# Minibinder design review: a Flavobacteriaceae DUF3575 protein

The target was a DUF3575 domain-containing protein from Flavobacteriaceae, and the sequence used may cover just one of its domains.

Target sequence: MKNTFLAFLLSISSIVAIAQDQAEESISIFDRKHEVRLGSIKLLSGFIFEGAYEYIINSNQGIGAYALINLDKSNDWFENYSLTPYYRMYFQTNEDYGAKGFFIEGFGSFFLTDFDLEDAINNSDNEEVFDISIGLALGKKWINTSGFVFEIKIGAGRNLLGNADFDAMIKGDFYIGYRF

Starting minibinder, 65 residues: QSFAEQFYDFLKENPDARERLRIMVLAAAGPGGDDEEAREILKALVSVMSDDEEKIEEIVDLVFN

In silico complex, binder last:
């Protein structure tokens, strides 16, 4: 079985590691437009891998996506897989390199969950359902001139299709990352 | 400078960002949401990061007026 999604996520992690080794010698932080991030709390506490890529449009705007895979279905996390495109606005002055500090994010999330199947009494089958959410998040990003990123985010969304056994969902983690 | 102060200053100086934010909040309110629900969503959102009620009201008014 080929895990193309897993290979993509591993490739993102490898790119972050290599770029961190080369950052100060390559491109000024003012000119870097690409950022990858890895969720930390969900990974360490539940084997939930969440990677993100962001394109820095300018000092006040970013666009990107999160990809999440739950590697340990014994945990209580509702998402098995998700893909979450997003748009961000950063509240920065023009005195410093951009796309950091406080931000607001709008997201749309496409996710698979089998949480509903456990509520279907006397059915032993674990059936995945698909739902879509739309929501908002807030956070703060720190980045140094070497390109290392720390970020905290919290957000919530409402589920639109009614397939999940819950009407709302949460997003967020502590993220580590790199801008190149 | 606090979250609410930075947010207000950013929105005051960036009319296009105000319009984008208004659209985002209206989308989050959903098909059945009205302007009052959108205002409450934005107020609740900013309240996660700030307890400055006067600045929060200024932000909401700036976006929706």

The site was a largely hydrophobic surface formed by target strands carrying Y87, M89, F102, I104, L136, L138 and R158, together with loop residues N60 and F91. The binder met it with three helices. All structures and binding outcomes here were computed, not measured. Each mutant was compared with its parent, the best design up to that point.

## 1. I41V

After I41V, the predicted affinity for the target was higher. In binder helix 3, isoleucine and valine alike only grazed target L136. A backbone hydrogen bond to target R158 moved from binder A29 to A27, suggesting a small adjustment of helix 2, but the contacts did not clearly explain the gain. The mutation was kept.

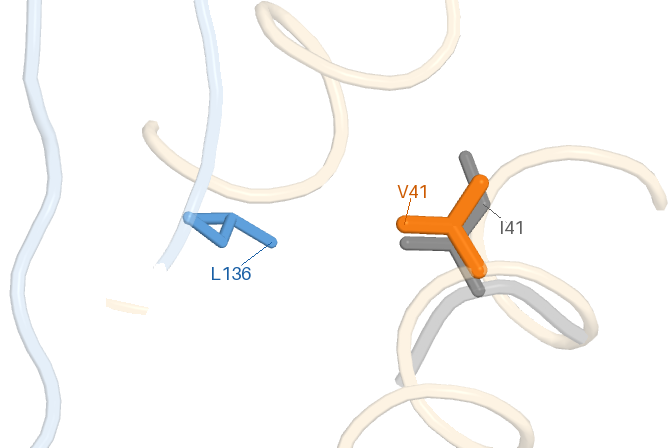
I41V beside target L136, with the old side chain in gray, the new one in orange and target residues in blue. In every panel, a dashed line is a polar contact in that particular model; the text follows the consensus of the predictions, so the two can differ.

## 2. M49A

The modelled interaction of the M49A mutant gained strength over the parent. Methionine in helix 3 had rested against target F102 and L138, whereas alanine reached only L138. Binder F3 now contacted L138 too, so the shorter side chain may have made room for that ring. I41V+M49A became the parent.

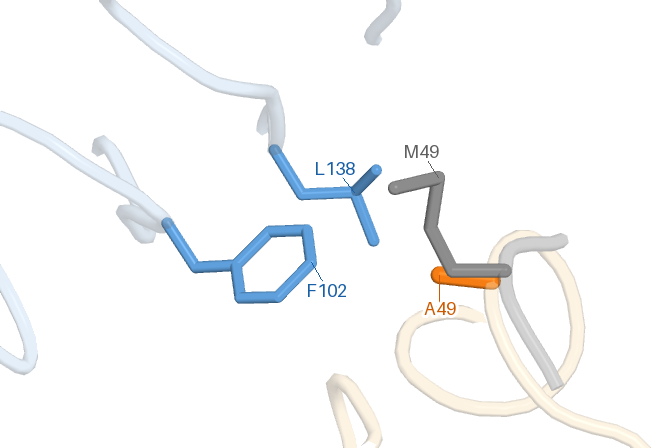
M49A with target F102 and L138.

## 3. F3E

According to the structural model, F3E greatly decreased binding. The helix 1 phenylalanine had nestled among target F91, F102, I104 and L138, and glutamate retained only F102. Binder Q6 also lost target F91 and F102, and binder F10 lost M89. Replacing a ring with a charge in this nonpolar patch probably unsettled the helix. F3 stayed.

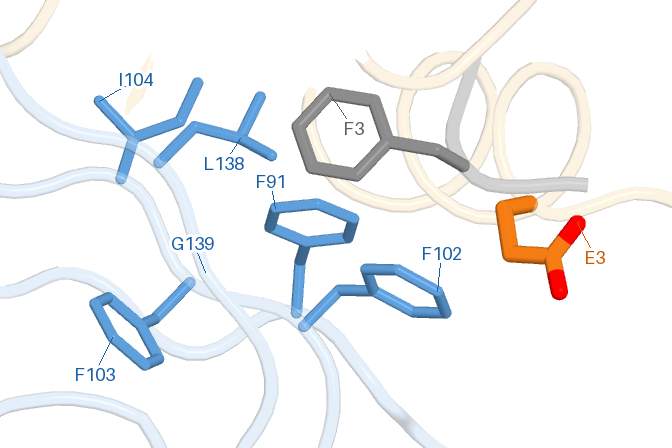
F3E among target F91, F102, I104 and L138.

## 4. F10T

The F10T mutant's predicted binding fell far below the parent's. Phenylalanine in helix 1 had spanned target N60, M89 and F91, while threonine touched only F91. Binder F3 and Q6 lost F91, and binder V48 lost L138. Helix 2 picked up contacts with target M89 and I104, but these apparently could not replace the ring's broad coverage. F10 was retained.

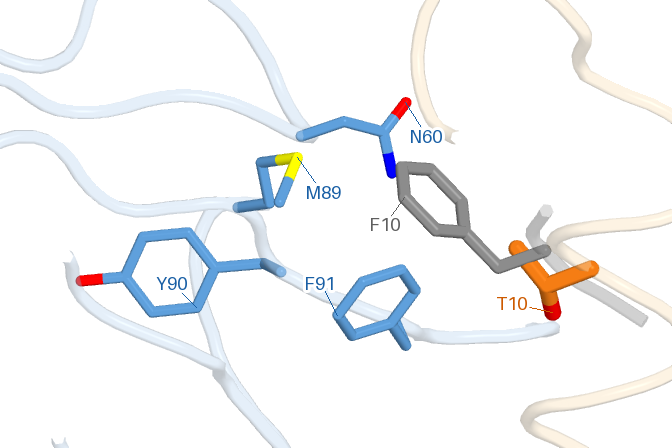
F10T with target N60, M89 and F91.

## 5. R20K

Engineered into the parent, R20K roughly preserved predicted binding. Arginine in helix 2 had lain against target Y87 and hydrogen-bonded to it. Lysine still lay against the ring but bonded to target Q61 instead. Either long, polar-tipped side chain seemed to suit this spot, and the parent was unchanged.

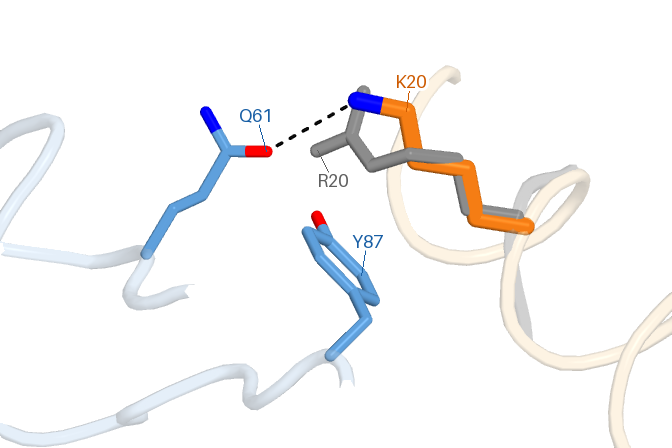
R20K near target Q61 and Y87.

## 6. A49F

After A49F, the computed affinity was much lower. Phenylalanine kept alanine's contact with target L138 and added I154, while binder R20 and L21 gained M89 and I104, respectively. However, binder Q6 lost target F91 and V48 lost L138. With alanine ahead of both methionine and phenylalanine, bulk here probably interfered with how the helices sat. A49 stayed.

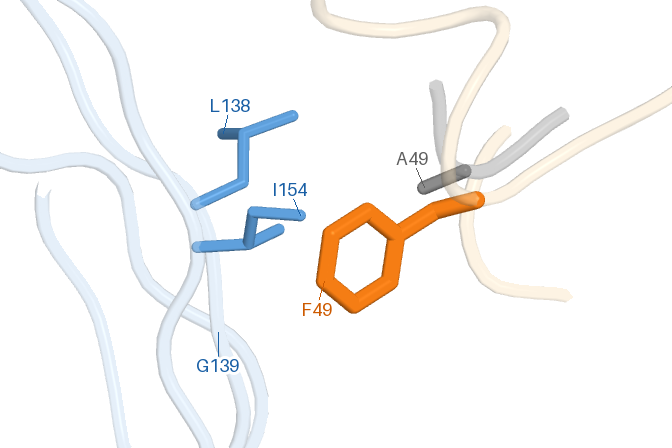
A49F beside target L138 and I154.

## 7. A28E

The predicted interaction of the A28E mutant kept about the strength of the parent. Like alanine, glutamate in helix 2 contacted target L136 and made a backbone hydrogen bond to R158. It also bonded to the backbone of target G135, a gain perhaps offset by the cost of stripping water from a carboxylate. It was not adopted.

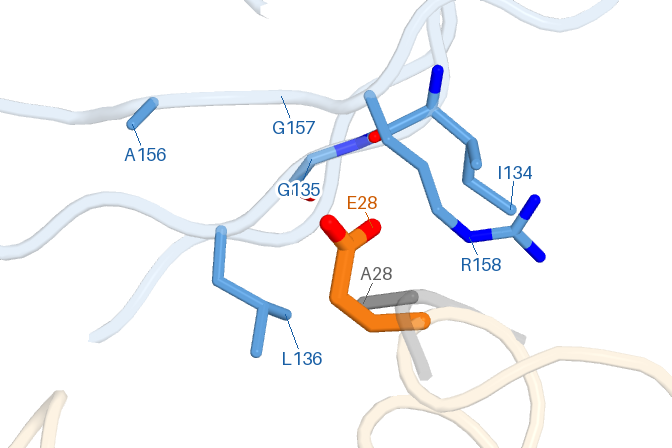
A28E with target G135, L136 and R158.

## 8. M24Y

In the structural model, M24Y sharply decreased binding. Methionine in helix 2 had covered target Y87, M89 and L136. Tyrosine kept L136 but otherwise turned toward G106, I134 and G135, hydrogen-bonding to the backbones of F107 and G135. Binder R20 lost its packing against Y87, and A28 lost L136. The rigid ring probably fitted less well than the flexible chain, despite its new bonds. M24 remained.

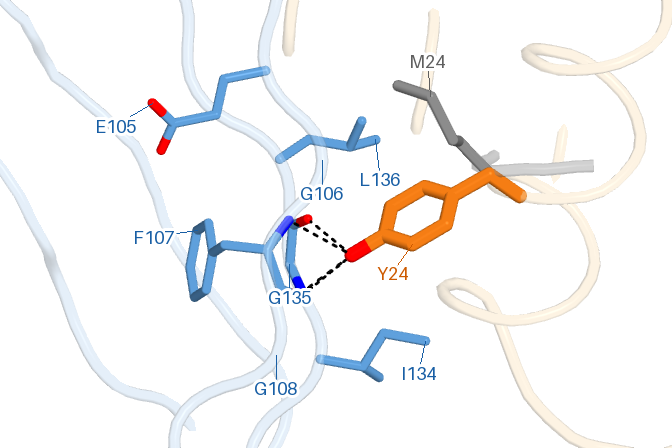
M24Y among target G106, F107, I134, G135 and L136.

## 9. P31K

The P31K mutant's predicted binding paralleled the parent's. Proline, in the binder loop after helix 2, had only brushed target R158, and lysine made no lasting contact with the target. The position appeared to contribute little, and proline was left in place.

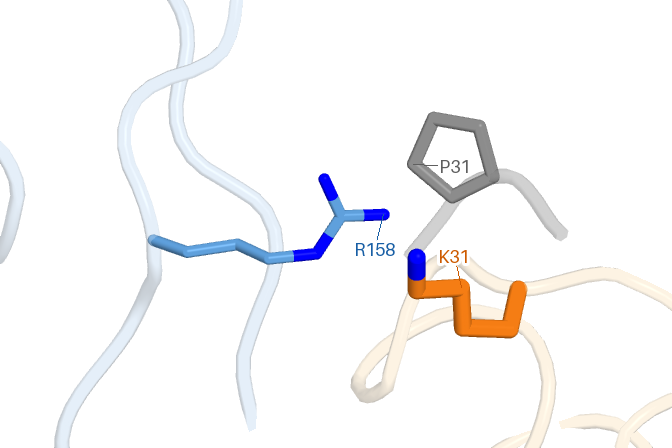
P31K near target R158.

## 10. A17V

Introduced into the parent, A17V greatly loosened predicted binding. Alanine in helix 2 had hardly reached target M89. Valine packed against it, but binder F10 lost its own contact with M89, while binder L45 gained A137. The β-branched side chain may have displaced F10 or sat poorly in the helix. The mutation was dropped.

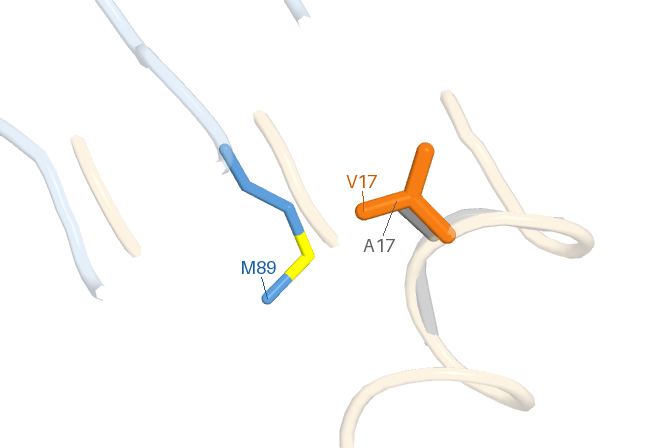
A17V beside target M89.

## 11. G30E

After G30E, the predicted affinity was about the same. Glycine and glutamate in this binder loop both only skimmed target R158, and no salt bridge appeared despite the opposite charges. Binder A29 regained its backbone hydrogen bond to R158 without evident benefit. The parent was retained.

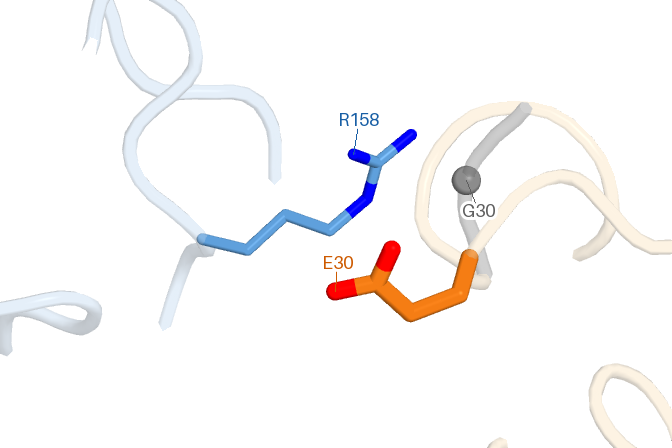
G30E near target R158.

## 12. L45F

The modelled interaction of the L45F mutant was about as strong as the parent's. Leucine in helix 3 had contacted target I104, L136 and L138, and phenylalanine kept these and added A137. Binder R20 gained target M89, and L21 gained I104. The patch seemed to accept either hydrophobic residue without rewarding extra size, so L45 stayed.

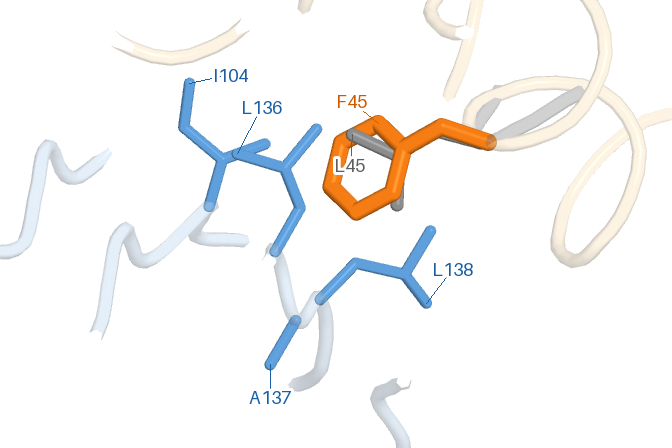
L45F over target I104, L136, A137 and L138.

## 13. F7L

According to the structural model, F7L increased binding. Leucine in helix 1 kept phenylalanine's contacts with target F91 and I104, and the differences appeared in helix 2. Binder R20 added a hydrogen bond to target Q61, L21 reached I104, and M24 exchanged M89 for E105. The smaller side chain may have let that helix settle better. I41V+M49A+F7L became the parent.

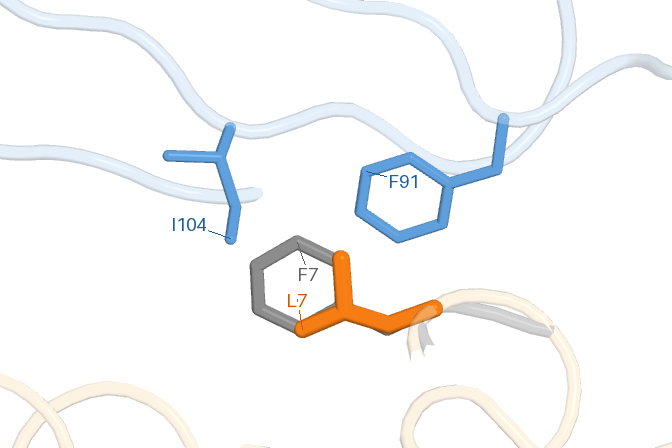
F7L with target F91 and I104.

## 14. Q6F

The Q6F mutant's predicted binding underperformed the parent's by a wide margin. Phenylalanine in helix 1 contacted target F91 and F102, as glutamine had. However, binder F3 lost F91 and I104, and L7 lost I104. The added ring probably crowded its neighbours off the target, which new contacts from binder R20 and M24 did not make up for. Q6 was kept.

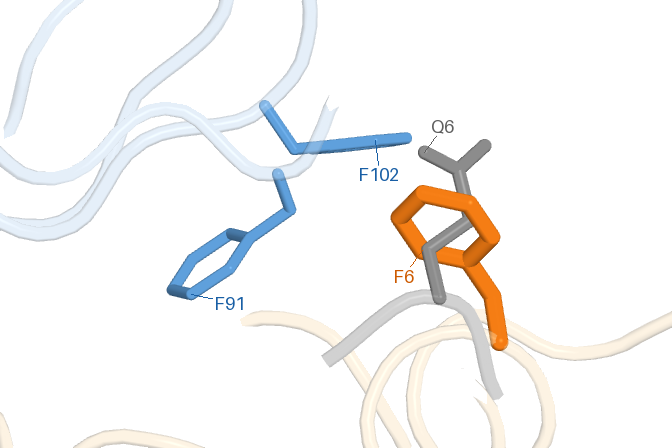
Q6F against target F91 and F102.

## 15. A27L

Built into the parent, A27L left predicted binding essentially unchanged. This helix 2 position hydrogen-bonded to target R158 through its backbone, which leucine could do as well as alanine. The larger side chain added no packing of its own, although binder M24 regained target M89. The mutation was not carried forward.

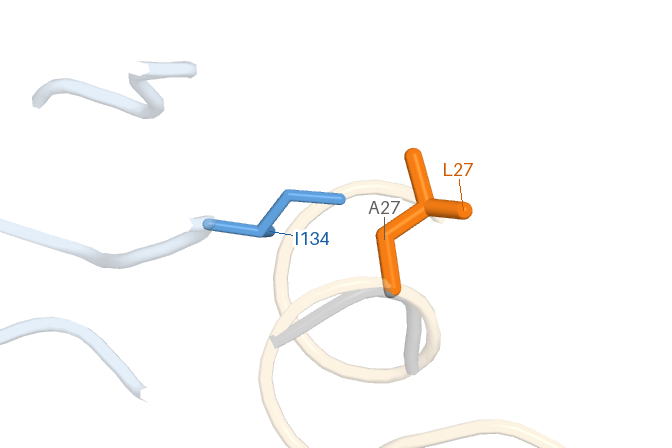
A27L near target I134.

## 16. A17D

After A17D, the computed affinity was about the same. Alanine contacted target M89 in this parent, and aspartate did too, while binder R20 lost its hydrogen bonds to target Q61 and Y87. Aspartate's tolerance suggested that valine's problem had been branching rather than size alone, although the parents differed. A17 stayed.

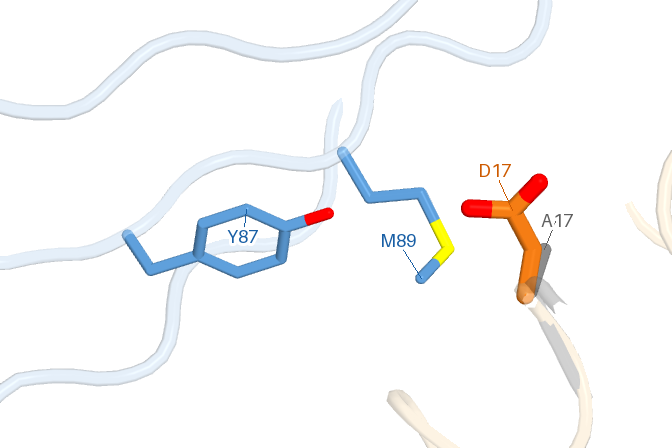
A17D with target Y87 and M89.

## The final design

The best design was I41V+M49A+F7L. It was predicted to bind far better than the starting design, and its interface was modelled with confidence.

Final sequence: QSFAEQLYDFLKENPDARERLRIMVLAAAGPGGDDEEAREVLKALVSVASDDEEKIEEIVDLVFN

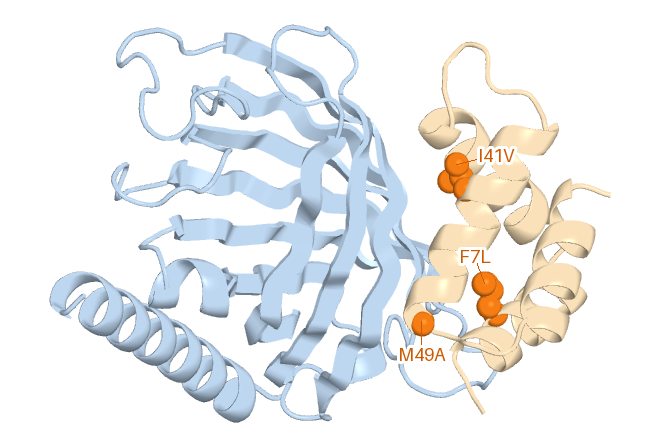
The final complex, with the target in pale blue, the binder in pale orange and side chains that differ from the start as orange spheres.

## What the target wants

The predictions favored close hydrophobic packing without crowding, and every retained mutation made a side chain smaller. In helix 1, they favored aromatic anchors at binder F3, against target F91, F102, I104 and L138, and at F10, against N60, M89 and F91. Between these, glutamine was preferred to phenylalanine at position 6, as was leucine at position 7.

In helix 2, they favored flexible methionine at position 24, over target Y87 and L136, with L21 contacting M89 and I104. Position 20 accepted arginine or lysine beside target Y87 and Q61. Binder positions 27 and 28 held target R158 through their backbones and tolerated substitution, as did loop positions 30 and 31.

In helix 3, they favored leucine or phenylalanine at position 45, over target I104, L136 and L138, with valine at 41 and alanine at 49.

The changes to avoid were a charge replacing F3, a small polar residue replacing F10, valine at 17, and aromatic rings at 6, 24 or 49. Extra contacts or hydrogen bonds alone did not reliably raise predicted affinity, particularly when neighbouring binder residues lost their hold on the target.